An antibody Fv against a Fusobacterium transcriptional regulator

The surface covered by this antibody Fv lay on a transcriptional regulator from Fusobacterium, possibly a single domain of the protein. It was built mostly from helices, together with a loop near the C-terminus, and it mixed hydrophobic side chains with acidic and basic ones. All structures and binding changes described here were computed, and none was measured.

Target sequence: MEQIILKNQTSILTAEEVASICKVKIGKAYQIIRVLNKELEKKGFLTLRGRVNREYLLERLGLKESA

Starting Fv: VH: QVQLVQSGAEVKKPGASVKVSCKGSGYDIEYIIIHWVRQAPGQRLEWIGEIGAMFDMTKYNQKFKGRVTLTVDISASTAYMELSSLRSEDTAVYYCARPDFEDSSTALGIWGQGTLVTVSS VL: DVVMTQSPLSLPVTPGEPASISCRSSQSLVDSNGKTRLNWYLQKPGQSPQLLIYGASNRASGVPDRFSGSGSGTDFTLKISRVEAEDVGVYYCMQDFQKPRTFGQGTKVEIK

Predicted starting complex, target first:
């Protein structure tokens, strides 16, 4: 019997976590989340208010090193 | 509509510097990484570097490190590339470019019109 | 640096016929999230580069469906199912897997 391994590879970040990762105050973190979620909605993704996809945040803002 | 408009052509002597501007419209430059790419006559495209204004994050192709400076003026929605100690082999068209986030977070979907920099003695 | 190698470097074509361009990278372009970091550009005469394909196989917005990309790892192909006169120019593959970002030599497509 083969196991289907469901990878929890995408985490949803709170505004507090965004503020910590980006080293900004919480107000700016909410602004960042709103901008990014509007972009994701245009791509057809569902979004949650005050939450943002971790992978998208890191890649979109240039915080993720390639390779 | 998102656009990148670059400054006009420049003619420079060896040893001088050039500063090319890239003015954006239709977006908030604070949230954008601006890339610079050049193309010498008859040659392939060559990535120079990138700058993200929000975190003051700048990355350079090692080939140009020490001679190139990338900056952003957020209030003017303008990115700048300055290349110093110019040589004749720096003669090229210089492009600014950015991702089009409707497509990809990293692939460069929006390009400026290019700026010809000619270095001649 | 990742070396990108295109073939052929010159591709004379007859309008209405298919065309195929190969690109090979010196290392795998698959990132830690399983995304393939290979893009295709067309530079028409006198114009800025235009993104055609991102992520090896995704057409950019506004790009006709006669363009398709395929491949994974180190070997990639751009296909034009029916070449049109407006498709002439130089085609470049480009990796955004690691810095510096690097381009292939270009493939000049021209009407014969």
């Amino acid at each position: 019997m083969e196991q289907i391994i469901l990878k929890n590879q995408t985490s949803i970040l709170t505004a507090e976590e965004v503020a910590s990762i980006c080293k900004v105050k919480i107000g700016k973190a909410y602004q960042i989340i709103r901008v990014l979620n509007k972009e994701l909605e245009k791509k057809g993704f569902l979004t949650l208010r005050g939450r943002v996809n971790r992978e998208y945040l890191l890649e979109r803002l240039g915080l993720k090193e390639s390779a | 509509q998102v656009q990148l408009v670059q400054s006009g052509a420049e003619v420079k002597k060896p040893g001088a510097s050039v500063k090319v501007s890239c003015k954006g419209s239709g977006y908030d430059i604070e949230y954008i990484i601006i890339h610079w790419v050049r193309q010498a006559p008859g040659q392939r495209l060559e990535w120079i570097g990138e700058i993200g204004a929000m975190f003051d994050m700048t990355k350079y192709n090692q080939k140009f490190k020490g001679r190139v400076t990338l900056t952003v003026d957020i209030s003017a929605s303008t990115a700048y590339m300055e290349l110093s100690s110019l040589r004749s082999e720096d003669t090229a068209v210089y492009y600014c470019a950015r991702p089009d986030f409707e497509d990809s977070s990293t692939a460069l979907g929006i390009w400026g019109q290019g700026t010809l920099v000619t270095v001649s003695s | 640096d990742v070396v990108m190698t295109q073939s052929p470097l010159s591709l004379p074509v007859t309008p209405g016929e298919p065309a195929s361009i190969s690109c090979r990278s010196s290392q795998s372009l698959v990132d830690s999230n399983g995304k393939t970091r290979l893009n295709w550009y067309l530079q028409k005469p006198g114009q800025s580069p235009q993104l055609l394909i991102y992520g090896a196989s995704n057409r950019a917005s506004g790009v006709p469906d006669r363009f398709s990309g395929s491949g994974s790892g180190t070997d990639f192909t751009l296909k034009i199912s029916r070449v049109e006169a407006e498709d002439v120019g130089v085609y470049y593959c480009m990796q955004d897997f690691q810095k510096p970002r690097t381009f292939g030599q270009g493939t000049k497509v021209e009407i014969k």

Residues were numbered sequentially along each chain, without an antibody scheme, and heavy-chain or light-chain always denotes the binder. Each mutant was built from and compared with the best design so far, called the template.

Heavy-chain Y31F, in CDR-H1, left the Fv an about equally good binder in the prediction. The tyrosine had rested against target I32 and V35 and made a backbone hydrogen bond to target R60. Phenylalanine preserved these contacts and also touched target Q31, which suggested that the hydroxyl was dispensable. The template stayed as it was.

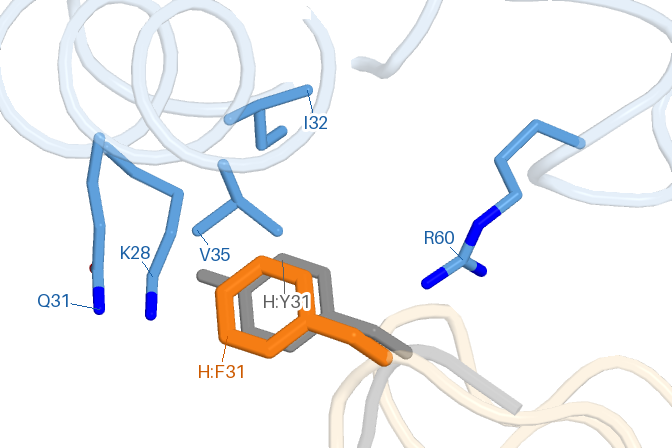
Heavy-chain Y31F, with the old side chain in gray, the new one in orange, and target K28, Q31, I32, V35 and R60 in blue. In every panel, a dashed line is a polar contact in that particular model; the text goes by what most predictions agree on, which may be fewer bonds.

In this binder, heavy-chain K59Y with light-chain S32R reduced predicted binding. The CDR-H2 lysine had formed a salt bridge with target E65, while the CDR-L1 serine had only grazed target K64. The mutant could not be placed reliably on the target. Losing a charge pair or bringing arginine near a lysine could each have been costly, but the effects were not separated, and neither replacement was kept.

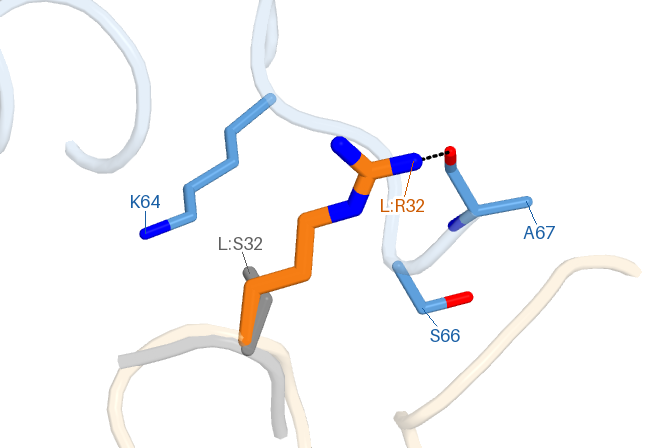
Light-chain S32R beside target K64, S66 and A67.

Heavy-chain M54A and M57I, made together in CDR-H2, seemed to hurt modelled binding. Heavy-chain M54 had lain against target I32 and L61, and heavy-chain M57 against target G62 and L63. No dependable structure emerged for the mutant. Alanine may have been too small, or the branched isoleucine may have fitted poorly against the target loop. Both methionines stayed in the template.

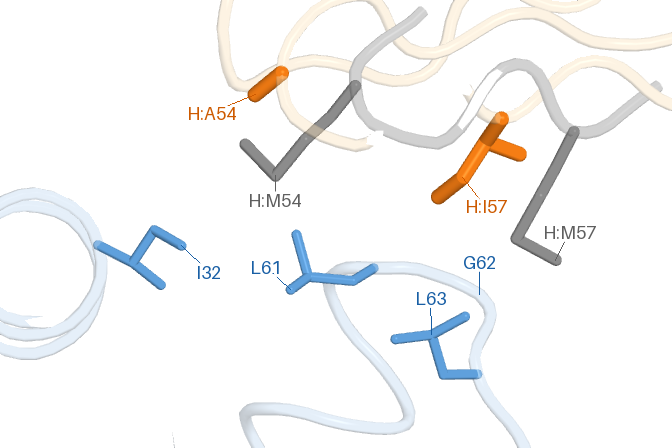
Heavy-chain M54A and M57I with target I32, L61, G62 and L63.

Predicted affinity for the mutant carrying heavy-chain Y31M and light-chain R37Y stayed about the same. Methionine retained the contacts with target I32, V35 and R60 and reached target L36 as well. In CDR-L1, the arginine's salt bridge to target E59 gave way to tyrosine hydrogen bonds with target E59 and K64, plus packing against target E59 and A67. These extra contacts brought no clear gain, and the pair was set aside.

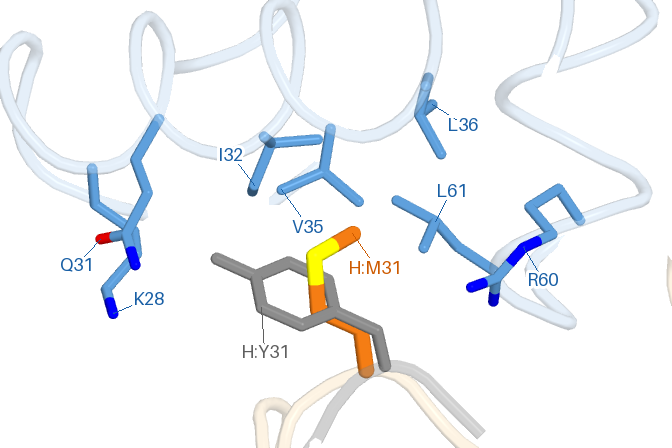
Heavy-chain Y31M among target residues including I32, V35, L36 and R60.

With heavy-chain F55L and light-chain R37Y, the modelled interaction with the target benefited. Leucine in CDR-H2 met the same target C22, L61 and L63 as phenylalanine had, while the tyrosine traded the salt bridge for a hydrogen bond to target E59 and packing on target E59 and A67. Elsewhere, heavy-chain I33 reached target L61, heavy-chain Y31 and M54 engaged target K28, and heavy-chain S105 stopped packing against target E59. The smaller leucine may have let neighboring residues settle closer, although this mutant alone could not assign the credit. Both replacements entered the template.

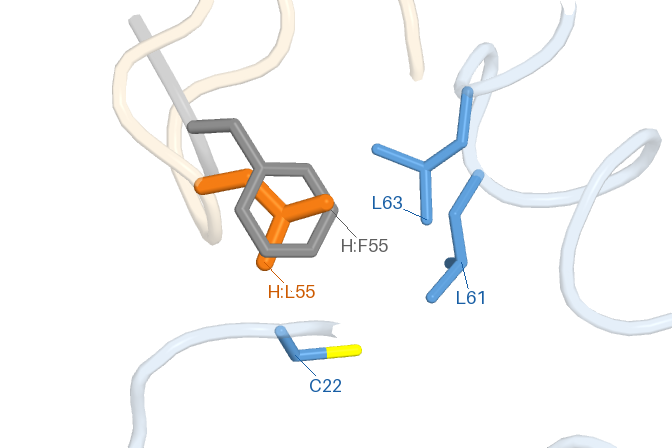
Heavy-chain F55L with target C22, L61 and L63.

The reversion, light-chain Y37R, left a binder predicted to be about as good. Arginine regained its salt bridge to target E59 but sat near the like charge of target K64, and the bridge from heavy-chain K59 to target E65 was lost. Because this mutant differed from the start only by heavy-chain F55L, it pointed to the leucine as the main source of the preceding gain. The template kept its tyrosine.

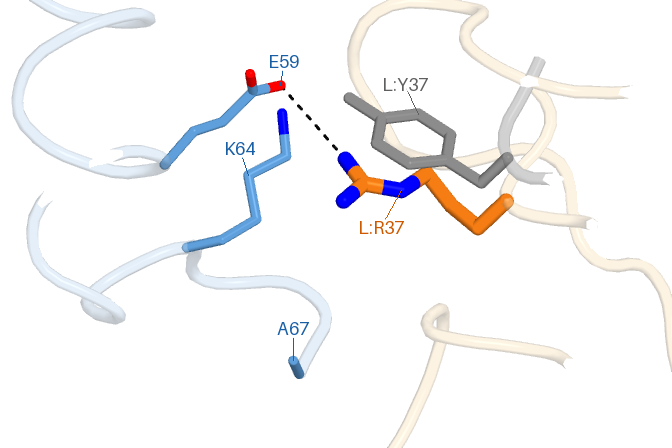
Light-chain Y37R near target E59, K64 and A67.

Light-chain N33Q, in CDR-L1, did not appreciably alter computed binding. Asparagine had just brushed target E55, and the longer glutamine lay more fully against it. A little more contact between polar side chains apparently counted for little, and the replacement was not carried forward.

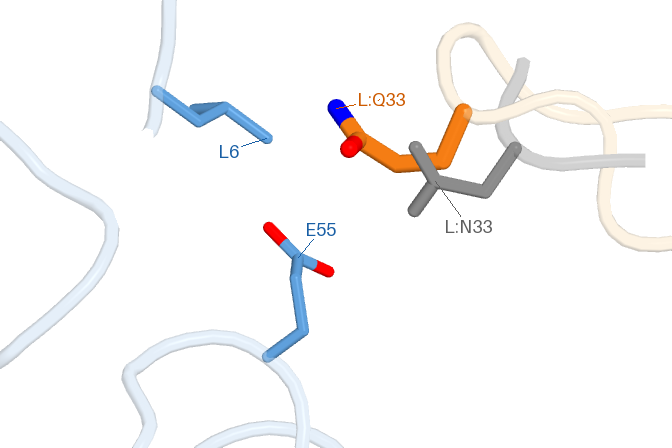
Light-chain N33Q with target L6 and E55.

Heavy-chain Y31D seemed to hurt predicted binding severely. In the template, this tyrosine covered target I32 and V35, hydrogen-bonded to target K28 and held its backbone bond to target R60. The mutant had no trustworthy pose. A short, charged side chain probably left the hydrophobic helix face uncovered and was costly to remove from water, even with a lysine nearby. Tyrosine was retained.

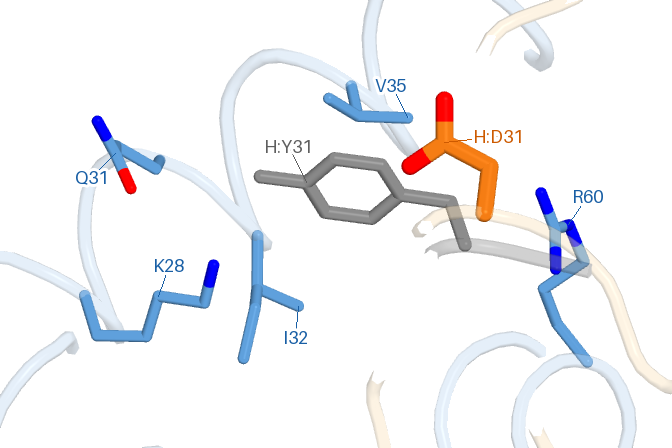
Heavy-chain Y31D laid onto the template's pose, with target K28, Q31, I32, V35 and R60.

Predicted affinity for the heavy-chain Y31I and L108M mutant went down. The CDR-H3 leucine had made no steady contact with the target, and the mutant's own contacts could not be established. Isoleucine is hydrophobic but branches close to the backbone, so it may have lacked the reach toward target I32 and V35 that a ring or methionine offered. An indirect effect of heavy-chain L108M was also possible. Both were dropped.

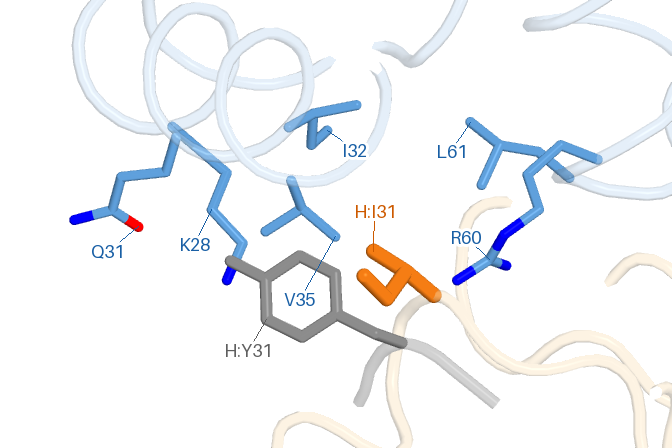
Heavy-chain Y31I with target K28, Q31, I32, V35, R60 and L61.

When heavy-chain Y31N was combined with light-chain K35R, the computed interaction suffered greatly. The CDR-L1 lysine had paired with target E59, and no reliable structure showed whether arginine could do likewise. Since arginine preserved the charge, the likelier cause was the small, polar asparagine facing target I32 and V35, an inference consistent with the aspartate result. The template was unchanged.

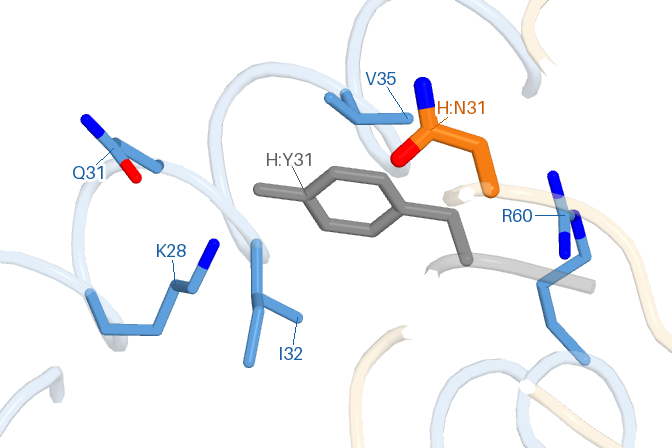
Heavy-chain Y31N with target K28, Q31, I32, V35 and R60.

Heavy-chain S105P, in CDR-H3, left the Fv a stronger predicted binder. Serine had hydrogen-bonded to target E59 and leaned on target R60. Proline gave up that bond and laid its ring against target Y56, E59 and R60. Broader packing, perhaps with a stiffer loop, apparently outweighed both the loss of the bond from heavy-chain Y31 to target K28 and the approach of light-chain D31 to the like-charged target E59. This mutant became the template.

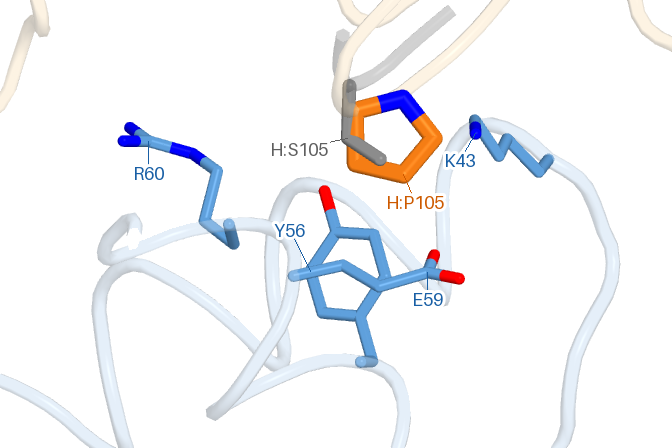
Heavy-chain S105P with target K43, Y56, E59 and R60.

In this binder, heavy-chain Y31R sharply reduced expected binding. Tyrosine had been touching target V35 and making its backbone bond to target R60, whereas the mutant could not be positioned with confidence. Arginine had ample length, but it probably put positive charge over a hydrophobic patch flanked by target K28 and R60. It was not adopted.

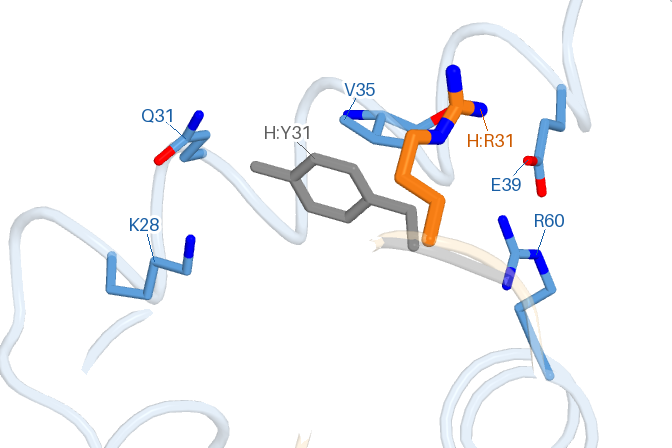
Heavy-chain Y31R laid onto the template's pose, with target K28, Q31, V35, E39 and R60.

Heavy-chain G52L together with heavy-chain F101V seemed to help modelled binding. The CDR-H2 glycine had lacked any steady contact, and leucine now reached target L61. In CDR-H3, valine preserved the phenylalanine's packing against target E39 and R60 and its backbone hydrogen bond to target K43. Heavy-chain M57 also gained contact with target G62, and light-chain K99 bonded to that glycine's backbone. Filling the space beside target L61 was a plausible explanation, but neither replacement was tested alone. Both were carried forward.

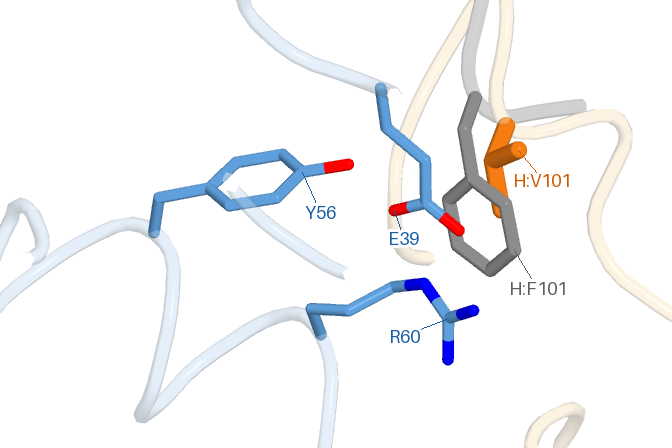
Heavy-chain F101V with target E39, Y56 and R60.

Predicted affinity for the heavy-chain M54V mutant went up. Methionine had touched target K28, I32 and L61, and valine kept only K28 and I32, while the packing of heavy-chain Y31 shifted from target Q31 to I32. The contacts alone did not explain the gain. With heavy-chain L52 already covering target L61, a compact, less flexible side chain may have fitted more easily. Valine joined the template.

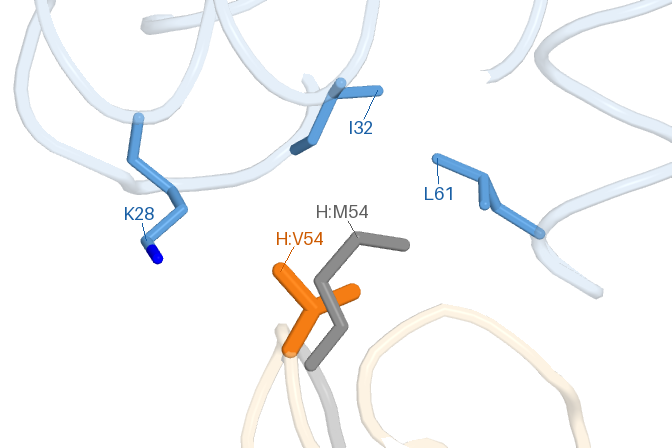
Heavy-chain M54V with target K28, I32 and L61.

With heavy-chain I33V and light-chain F97Y, the predicted interaction was essentially unaffected. The shorter valine in CDR-H1 only skimmed target R60 and L61, where isoleucine had rested against L61. In CDR-L3, either aromatic ring lay on target A67. Both changes may have been minor, or they may have offset each other, and neither was kept.

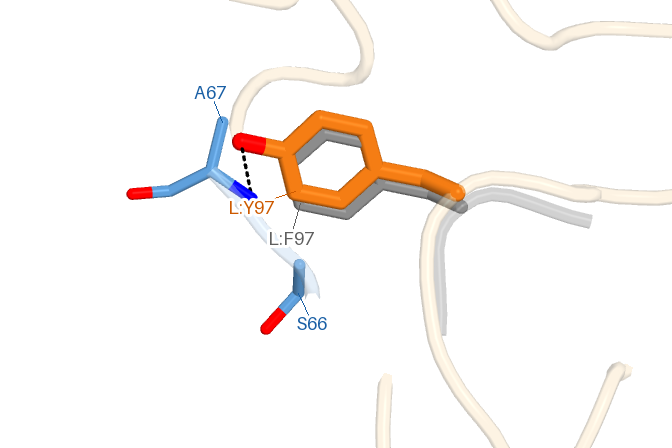
Light-chain F97Y beside target S66 and A67.

The best design overall was the template left by heavy-chain M54V. It carried heavy-chain G52L, M54V, F55L, F101V and S105P with light-chain R37Y. Its interface was modelled with confidence, and its predicted binding was far better than that of the starting Fv.

Final Fv: VH: QVQLVQSGAEVKKPGASVKVSCKGSGYDIEYIIIHWVRQAPGQRLEWIGEILAVLDMTKYNQKFKGRVTLTVDISASTAYMELSSLRSEDTAVYYCARPDVEDSPTALGIWGQGTLVTVSS VL: DVVMTQSPLSLPVTPGEPASISCRSSQSLVDSNGKTYLNWYLQKPGQSPQLLIYGASNRASGVPDRFSGSGSGTDFTLKISRVEAEDVGVYYCMQDFQKPRTFGQGTKVEIK

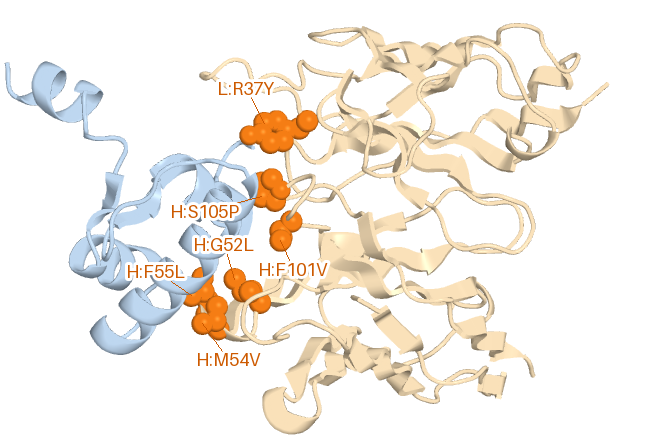
The whole final complex, with the target in pale blue, the binder in pale orange and side chains that differ from the start as orange spheres.

Taken together, the predictions favored a binder that covered target C22, I32, L61 and L63 with well-fitted aliphatic side chains: leucine at heavy-chain 52 and 55 and valine at heavy-chain 54, alongside heavy-chain M57. At heavy-chain 31, facing target I32 and V35, they favored tyrosine or phenylalanine, with methionine tolerated in a paired replacement. In CDR-H3 they preferred proline at heavy-chain 105 against target Y56, E59 and R60, and valine sufficed at heavy-chain 101.

Around this core, the favored design matched charges, pairing heavy-chain E30 with target K28, heavy-chain E102 with target K42 and light-chain K35 with target E59, while light-chain 37 accepted tyrosine or arginine. The clearest thing to avoid was a charge of either sign at heavy-chain 31. Asparagine or isoleucine there, heavy-chain M54A with M57I, and heavy-chain K59Y with light-chain S32R were also disfavored, though only on the evidence of paired replacements.